# Side-chain substitutions in a minibinder against the ribonuclease P protein

The target was the protein component of ribonuclease P from Thermotogae.

Target sequence: MTESFTRRERLRLRRDFLLIFKEGKSLQNEYFVVLFRKNGLDYSRLGIVVKRKFGKATRRNKLKRWVREIFRRNKGVIPKGFDIVVIPRKKLSEEFERVDFWTVREKLLNLLKRIEG

Starting binder sequence: MLTLKQFIAMMQILQDEMFPGDEENEFTEDEIKEIRELYVDGPGLELIELVWKEIFEDDYEETLEYVKSQ

Backbone model:
């Protein structure tokens, strides 16, 4: 796999989420809330939380694919060594049928670039 | 102010909404220990409230009232 989003880069352990609540910080704009915490590794891990109210499973999975794609393709500008949780907001759910991938990418990367420890 | 029992219930409700359709959602003993530490240490509550409001939107206060009934 040339540009991969590997299993070790996925943040799925509930304990890691609890640590983010305990020690983490947040950034947000109109489309996303991003939670983050230093993880002590030399790479970042990504968790994606898409609430039931965002839409049906196909819509939620589409957004998850976009977020994973944005993370995978832009590792060069995303700070390393963080556990990162991406949470789409109500405004994105309301506008999702009208927004394009590039708009979502811009909004998410604007937050991810600002992650610092 | 939530009690510890109410806080655990809140975390379970949040877990179910963050990971819908997933496997067994009951917290393990190790996870309950971490939740108890989070409750005692206190400083994570702002992030939990932020996430709760984002997840539940207009239903936030109703879901909080449900938690307080636990």
């Amino acid at each position: 796999m040339t540009e991969s989003f590997t299993r070790r880069e996925r943040l799925r352990l509930r304990r890691d989420f609890l640590l983010i609540f305990k020690e983490g910080k947040s950034l947000q704009n109109e489309y996303f809330v991003v939670l983050f915490r230093k993880n002590g590794l030399d790479y970042s891990r990504l968790g994606i939380v898409v609430k039931r109210k965002f839409g049906k499973a196909t819509r939620r999975n589409k957004l998850k694919r976009w977020v994973r794609e944005i993370f995978r393709r832009n590792k060069g500008v995303i700070p390393k060594g963080f556990d990162i949780v991406v949470i789409p907001r109500k405004k994105l759910s309301e506008e999702f049928e009208r927004v394009d991938f590039w708009t979502v990418r811009e909004k998410l990367l604007n937050l991810l670039k600002r992650i610092e420890g | 102010m939530l009690t510890l029992k109410q806080f655990i219930a809140m975390m379970q409700i949040l877990q179910d909404e963050m990971f819908p359709g997933d496997e067994e959602n009951e917290f393990t003993e190790d996870e309950i220990k971490e939740i108890r530490e989070l409750y005692v240490d206190g400083p994570g509550l702002e992030l939990i409230e932020l996430v709760w409001k984002e997840i539940f939107e207009d239903d936030y206060e109703e879901t909080l009232e449900y938690v307080k009934s636990q």

All structures and binding effects described here were predicted by computation, and none was measured in the laboratory.

## 1. Candidate I55Q

The first substitution, I55Q, replaced an isoleucine in binder helix 3 that rested against target K51. Scoring suggested poorer binding to the target, and the starting design remained the current lead. The glutamine only grazed target V49, K51 and I87, and among other shifts binder M18 lost contact with target F21. A polar amide was probably a poor replacement for a hydrocarbon side chain, which can lie along the nonpolar stem of a lysine.

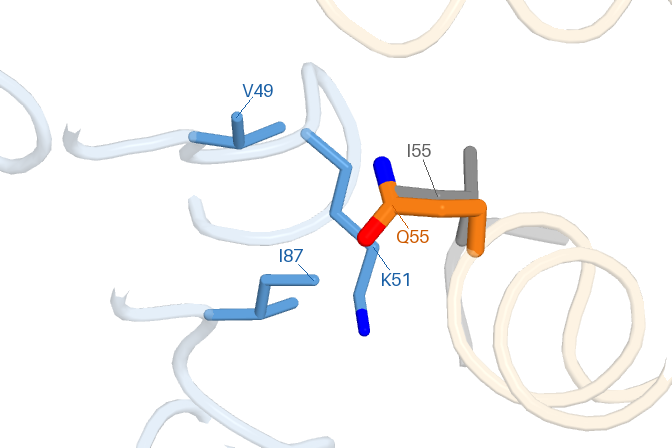
I55Q beside target V49, K51 and I87, with the old side chain in gray, the new one in orange and target residues in blue. Here and below, any dashes link polar atoms that lie close in one sampled model; the text goes by what most predictions agree on, which may be fewer bonds.

## 2. Candidate I55Y

I55Y exchanged the same isoleucine, next to target K51, for tyrosine. Predicted binding was severely impaired, and the isoleucine was retained. Although the ring reached target V49 as well as K51, binder E54 lost its backbone hydrogen bond to K51, and binder M18 and E57 parted from target F21 and K53, respectively. New contacts elsewhere did not compensate. Together with the glutamine result, this suggested a site suited to a compact, nonpolar side chain.

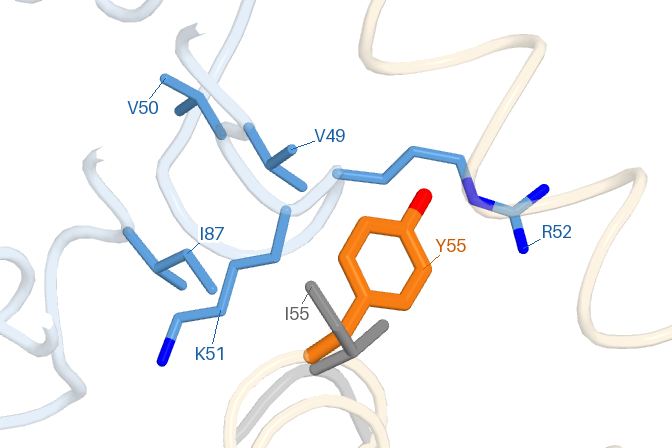
I55Y with target V49, V50, K51, R52 and I87.

## 3. Candidate Q15F

In binder helix 1, Q15F put phenylalanine in place of a glutamine that lay against target R14. The calculations pointed to a probable gain in affinity, and this candidate became the current lead. The phenylalanine kept the R14 contact and extended to target F17, L18 and F21. These residues form a hydrophobic face on a target helix, which an aromatic ring presumably covered better than a polar amide could.

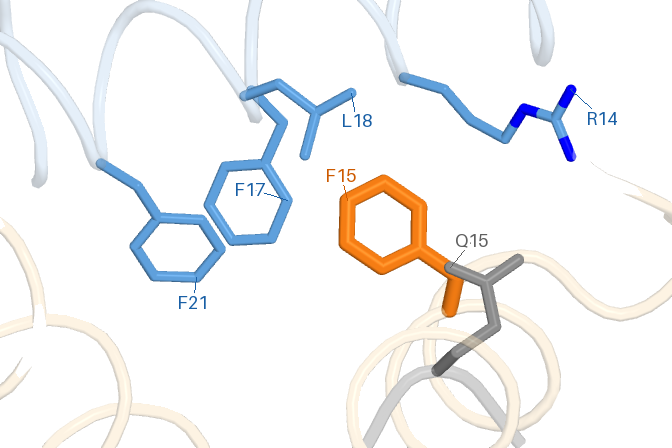
Q15F with target R14, F17, L18 and F21.

## 4. Candidate E34L

E34L introduced leucine into binder helix 2, where a glutamate had formed a salt bridge with target K22. With this substitution the complex was predicted to be more stable, and E34L was carried forward alongside Q15F. The leucine settled against target R15, L18 and L19, on the same helix that binder F15 engaged. Burying this nonpolar surface was apparently worth more than the salt bridge, perhaps because ion pairs exposed to water often contribute little.

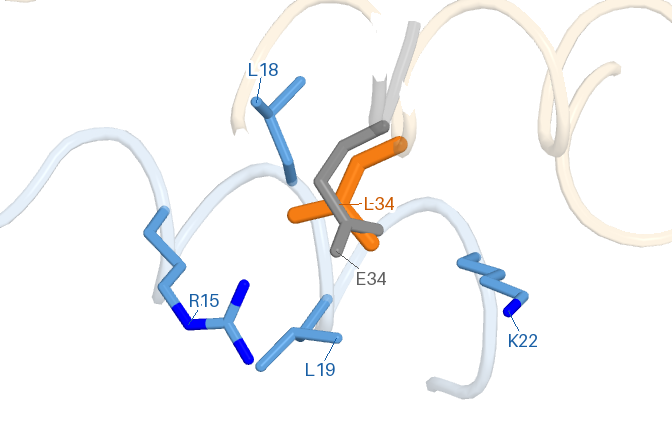
E34L with target R15, L18, L19 and K22.

## 5. Candidate F15Q

F15Q restored the original glutamine in place of the binder phenylalanine that spanned target R14, F17, L18 and F21. The computed affinity of this variant came out behind that of the current lead, so F15 stayed. The glutamine touched only target R14. Since no other contacts changed, the ring's coverage of the hydrophobic face seemed to matter even with binder L34 present.

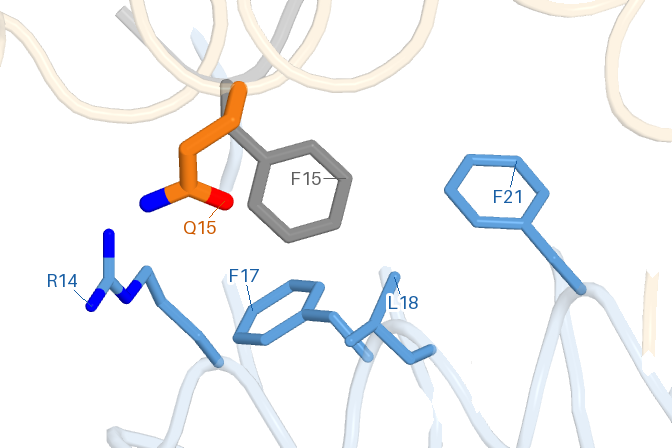
F15Q with target R14, F17, L18 and F21.

## 6. Candidate M18Y

M18Y altered a methionine in binder helix 1 that lay among target F17, F21 and V49. Scoring suggested weaker binding, and the substitution was set aside. The tyrosine made none of those contacts and met target K51 instead, while binder F19 picked up F21 and V49. Binder E17 also lost a hydrogen bond to the backbone of target R52. The rigid ring probably could not follow the flexible methionine into the space between the target's helix and strand.

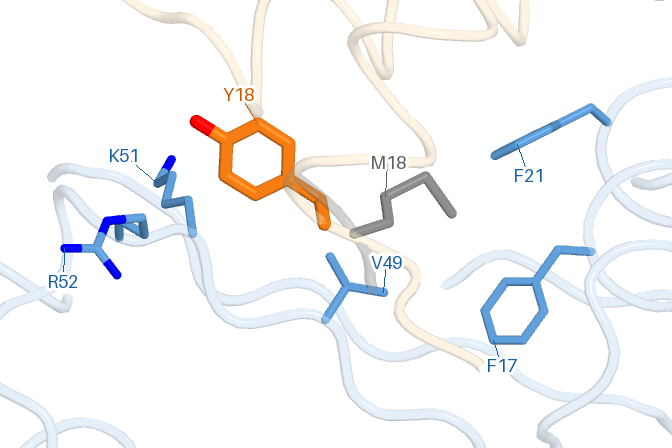
M18Y with target F17, F21, V49, K51 and R52.

## 7. Candidate D41S

D41S placed serine in a binder loop, at an aspartate that only brushed target K22. The prediction indicated probably no real difference in affinity, and the current lead was kept. The serine had no persistent contact with the target. The aspartate's approach to the lysine was presumably too marginal for its charge to count for much.

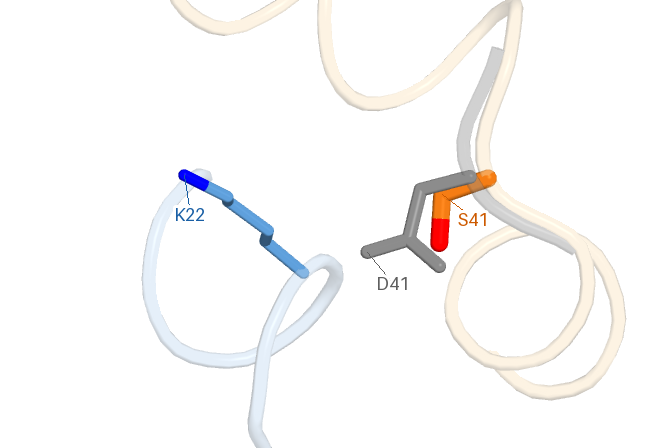
D41S with target K22.

## 8. Candidate E57W

E57W substituted tryptophan for a binder loop glutamate that touched target K51, K53 and K90 and formed a salt bridge with K51. The modelled complex became less stable, and the glutamate was retained. Tryptophan contacted the same lysines and also target S93, but could not form the salt bridge. Binder E54 meanwhile lost its own bridge to K51 and a hydrogen bond to the backbone of K90. In this positively charged region, complementary charge appeared more useful than added bulk.

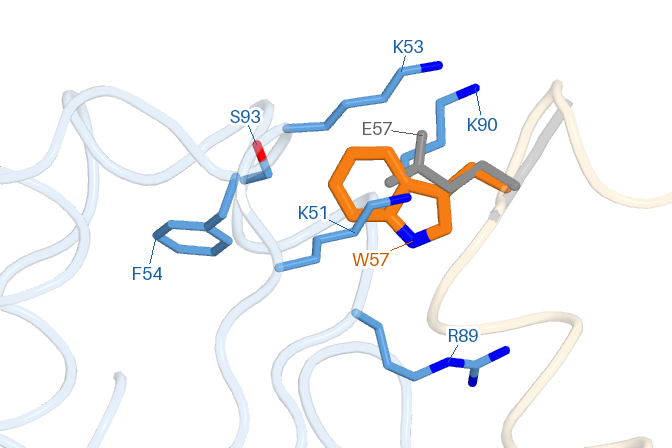
E57W with target K51, K53, F54, R89, K90 and S93.

## 9. Candidate E26K

E26K reversed the charge of a binder loop residue whose backbone formed a hydrogen bond with target R14. In predicted affinity the variant came out even with the current lead, and it was not adopted. The lysine made the same hydrogen bond. Because that bond used the binder's main chain, the identity of the side chain probably mattered little.

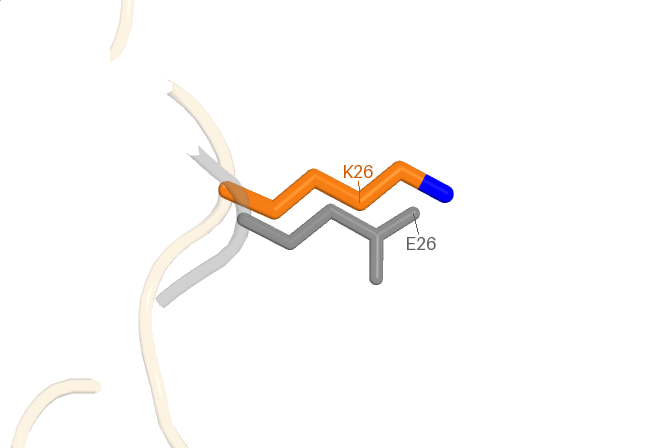
E26K, with no target residue near enough to be drawn.

## 10. Candidate D16A

D16A shortened an aspartate in binder helix 1 that made only glancing contact with target R52. Scoring suggested essentially unchanged binding, so the current lead stood. The alanine remained just as marginally in touch with R52. Although aspartate and arginine can pair strongly, they did not appear to be placed to do so here.

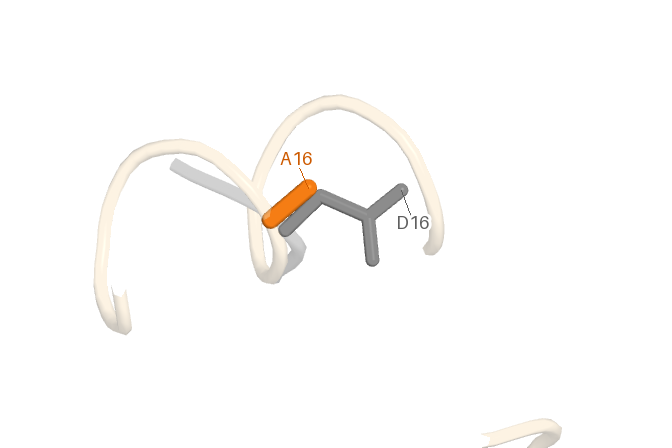
D16A, shown without target residues because none lay close enough.

## 11. Candidate F19D

F19D put aspartate in place of a binder loop phenylalanine that leaned on target R14 and F17. Binding was predicted to be preserved, and the substitution was not carried forward. The aspartate made no lasting target contact, and binder E17 and E54 lost hydrogen bonds to the target backbone. The contacts did not explain why these losses were tolerated, but the result cautioned against treating every aromatic residue at an interface as essential.

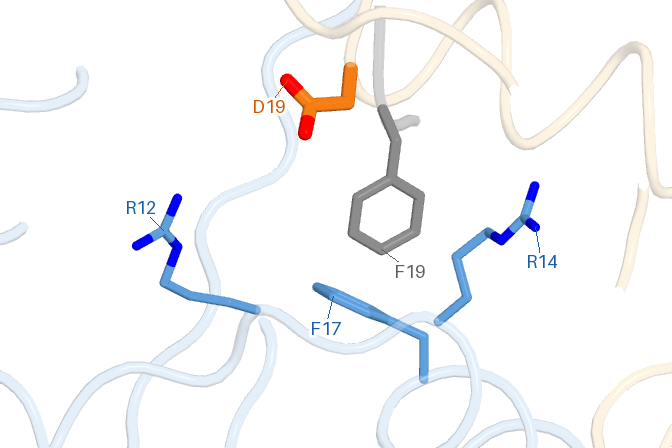
F19D with target R12, R14 and F17.

## 12. Candidate I48G

I48G removed the side chain of an isoleucine in binder helix 3 that abutted target F21. The resulting complex was predicted to be less stable, and I48 was kept. Glycine no longer reached the target, binder E54 lost its hydrogen bond to the backbone of target K90, and binder E57 drew away from target K53. The cost may have come from uncovering part of F21, from glycine's tendency to loosen helices, or from both.

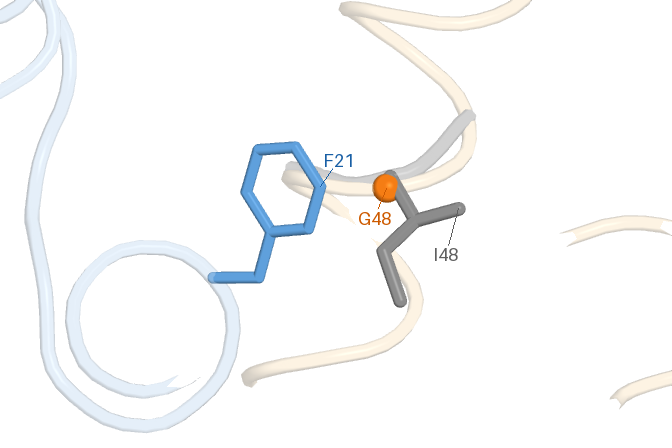
I48G with target F21.

## 13. Candidate D58K

D58K converted a binder loop aspartate, salt-bridged to target K90, into lysine. Its computed affinity was about level with that of the current lead, which was retained. The lysine found no stable partner, binder E57 lost its packing against target K51, and the salt bridge between binder D59 and target K53 disappeared. The contacts alone did not account for the neutral result, although these particular ion pairs may have been too exposed to contribute much.

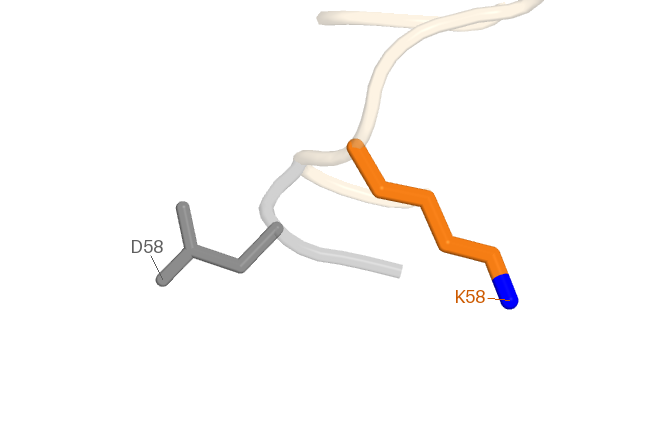
D58K, with the old binder laid onto the new pose and no target residue close enough to be drawn.

## 14. Candidate E23Y

E23Y introduced tyrosine at a binder loop glutamate that had no sustained contact with the target. Scoring suggested better binding, and E23Y joined Q15F and E34L in the current lead. The tyrosine lay against target R14 and formed a hydrogen bond to the backbone of target R12. Neighboring contacts also shifted: binder F19 and P20 reached target V49 and R52, respectively, while binder M18 left target F17. The gain plausibly arose because tyrosine offers both a flat surface for arginine and a hydroxyl for hydrogen bonding.

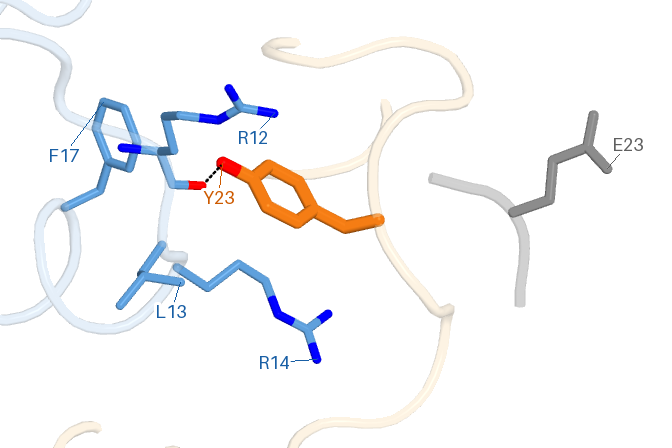
E23Y with target R12, L13, R14 and F17, the old binder laid onto the new pose.

## 15. Candidate D41A

D41A placed alanine at the binder loop aspartate that skimmed target K22. Predicted binding was maintained, and the current lead did not change. Like serine before it, alanine had no consistent contact with the target, which supported the inference that this position contributed little to the interface.

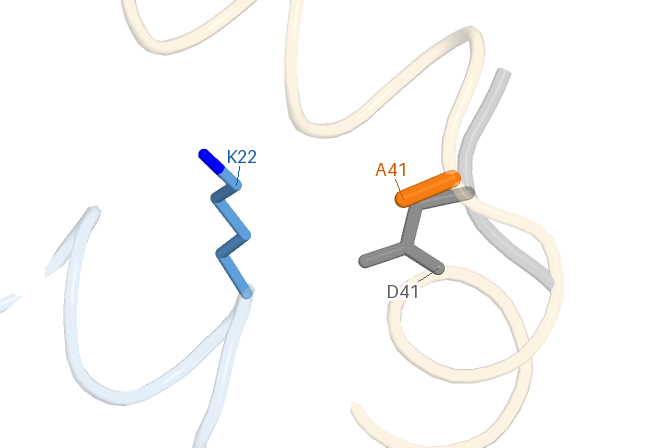
D41A with target K22.

## 16. Candidate F15L

F15L substituted leucine for the binder phenylalanine covering target R14, F17, L18 and F21. The calculations indicated a probable loss in affinity, and the phenylalanine was kept. Leucine held on to target R14 and L18 but missed F17 and F21, and binder I55 lost contact with target K51. Hydrophobic character alone therefore seemed insufficient without the ring's reach toward the target's aromatic residues.

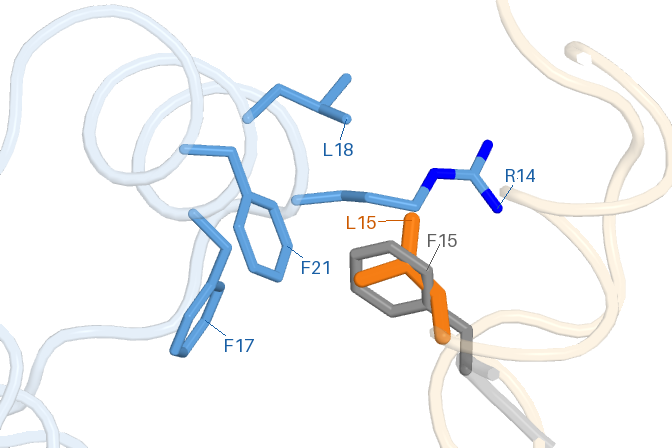
F15L with target R14, F17, L18 and F21.

## 17. Candidate M18V

M18V exchanged the binder methionine, now in contact with target F21 and V49, for valine. With this change the complex was expected to be far less stable, and M18 was retained. Valine touched only V49, and binder Y23 lost its interactions with target R12 and R14, although some contacts formed elsewhere. The short, branched side chain probably could not span the site, and valine is also less favorable in helices. Read with M18Y, the result suggested a need for both length and flexibility.

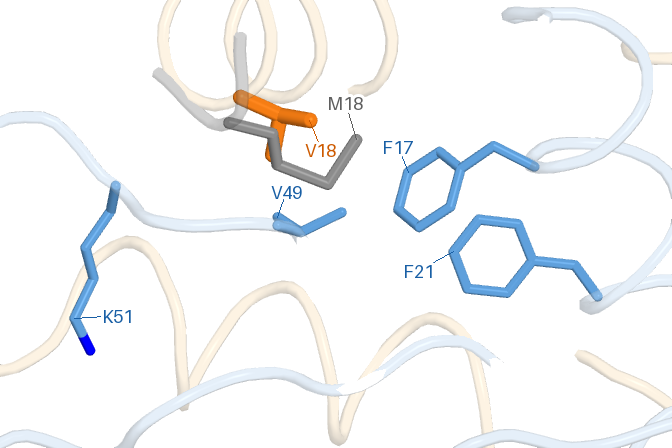
M18V with target F17, F21, V49 and K51.

## 18. Candidate F15Q

F15Q was evaluated again, now in a binder carrying Y23, and replaced the ring that lay across target R14, F17, L18 and F21. Its predicted affinity fell behind that of the current lead, and F15 remained. The glutamine touched target R14 and this time also formed a hydrogen bond with it. That polar interaction apparently could not make up for leaving the hydrophobic face.

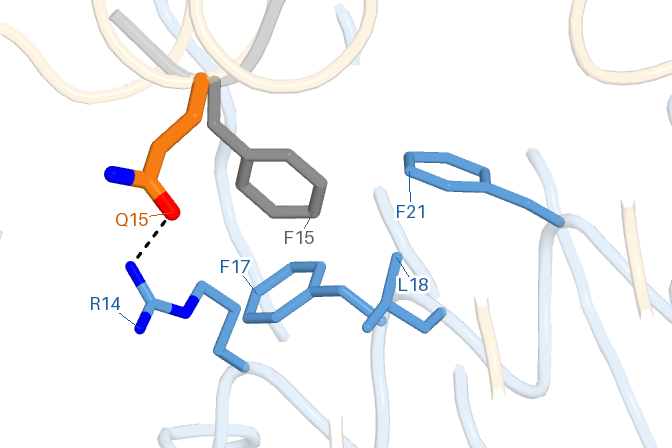
F15Q in the Y23-containing binder, with target R14, F17, L18 and F21.

## The final design and the target's preferences

The best design overall was candidate 14, which carried Q15F, E23Y and E34L and was predicted to bind far better than the starting design. Its interface was modelled with confidence.

Final binder sequence: MLTLKQFIAMMQILFDEMFPGDYENEFTEDEIKLIRELYVDGPGLELIELVWKEIFEDDYEETLEYVKSQ

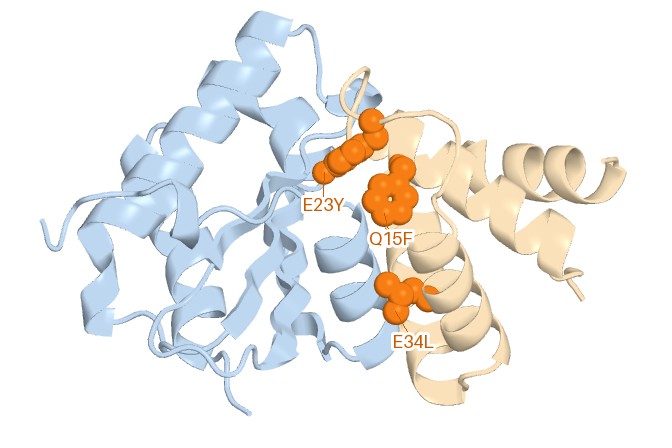
The whole final complex, with the target in pale blue, the binder in pale orange and the side chains that differ from the start as orange spheres.

The predictions favored a binder that covered the hydrophobic surface around target F17, L18, L19 and F21 with well-fitted side chains. On the binder, this meant an aromatic ring at position 15, a long, flexible methionine at 18, leucine at 34 and isoleucine at 48. Binder M11, L14, L38, L47 and V51 also surrounded target F21, although they were not varied. Near the target's basic residues, the predictions favored tyrosine at binder position 23 beside target R14, and a compact nonpolar residue at 55 and an acidic one at 57 beside target K51. Binder E54, also left unvaried, formed salt bridges with target K51 and R89.

The substitutions to avoid, by the same predictions, were glutamine or leucine at binder position 15, glycine at 48, tryptophan at 57, tyrosine or especially valine at 18, and glutamine or especially tyrosine at 55. Binder positions 16, 19, 26, 41 and 58 tolerated the substitutions tried, including charge reversal at 26 and 58. Negative charge thus appeared useful against this basic target only where it was well placed, whereas the size and shape of the central nonpolar side chains mattered repeatedly.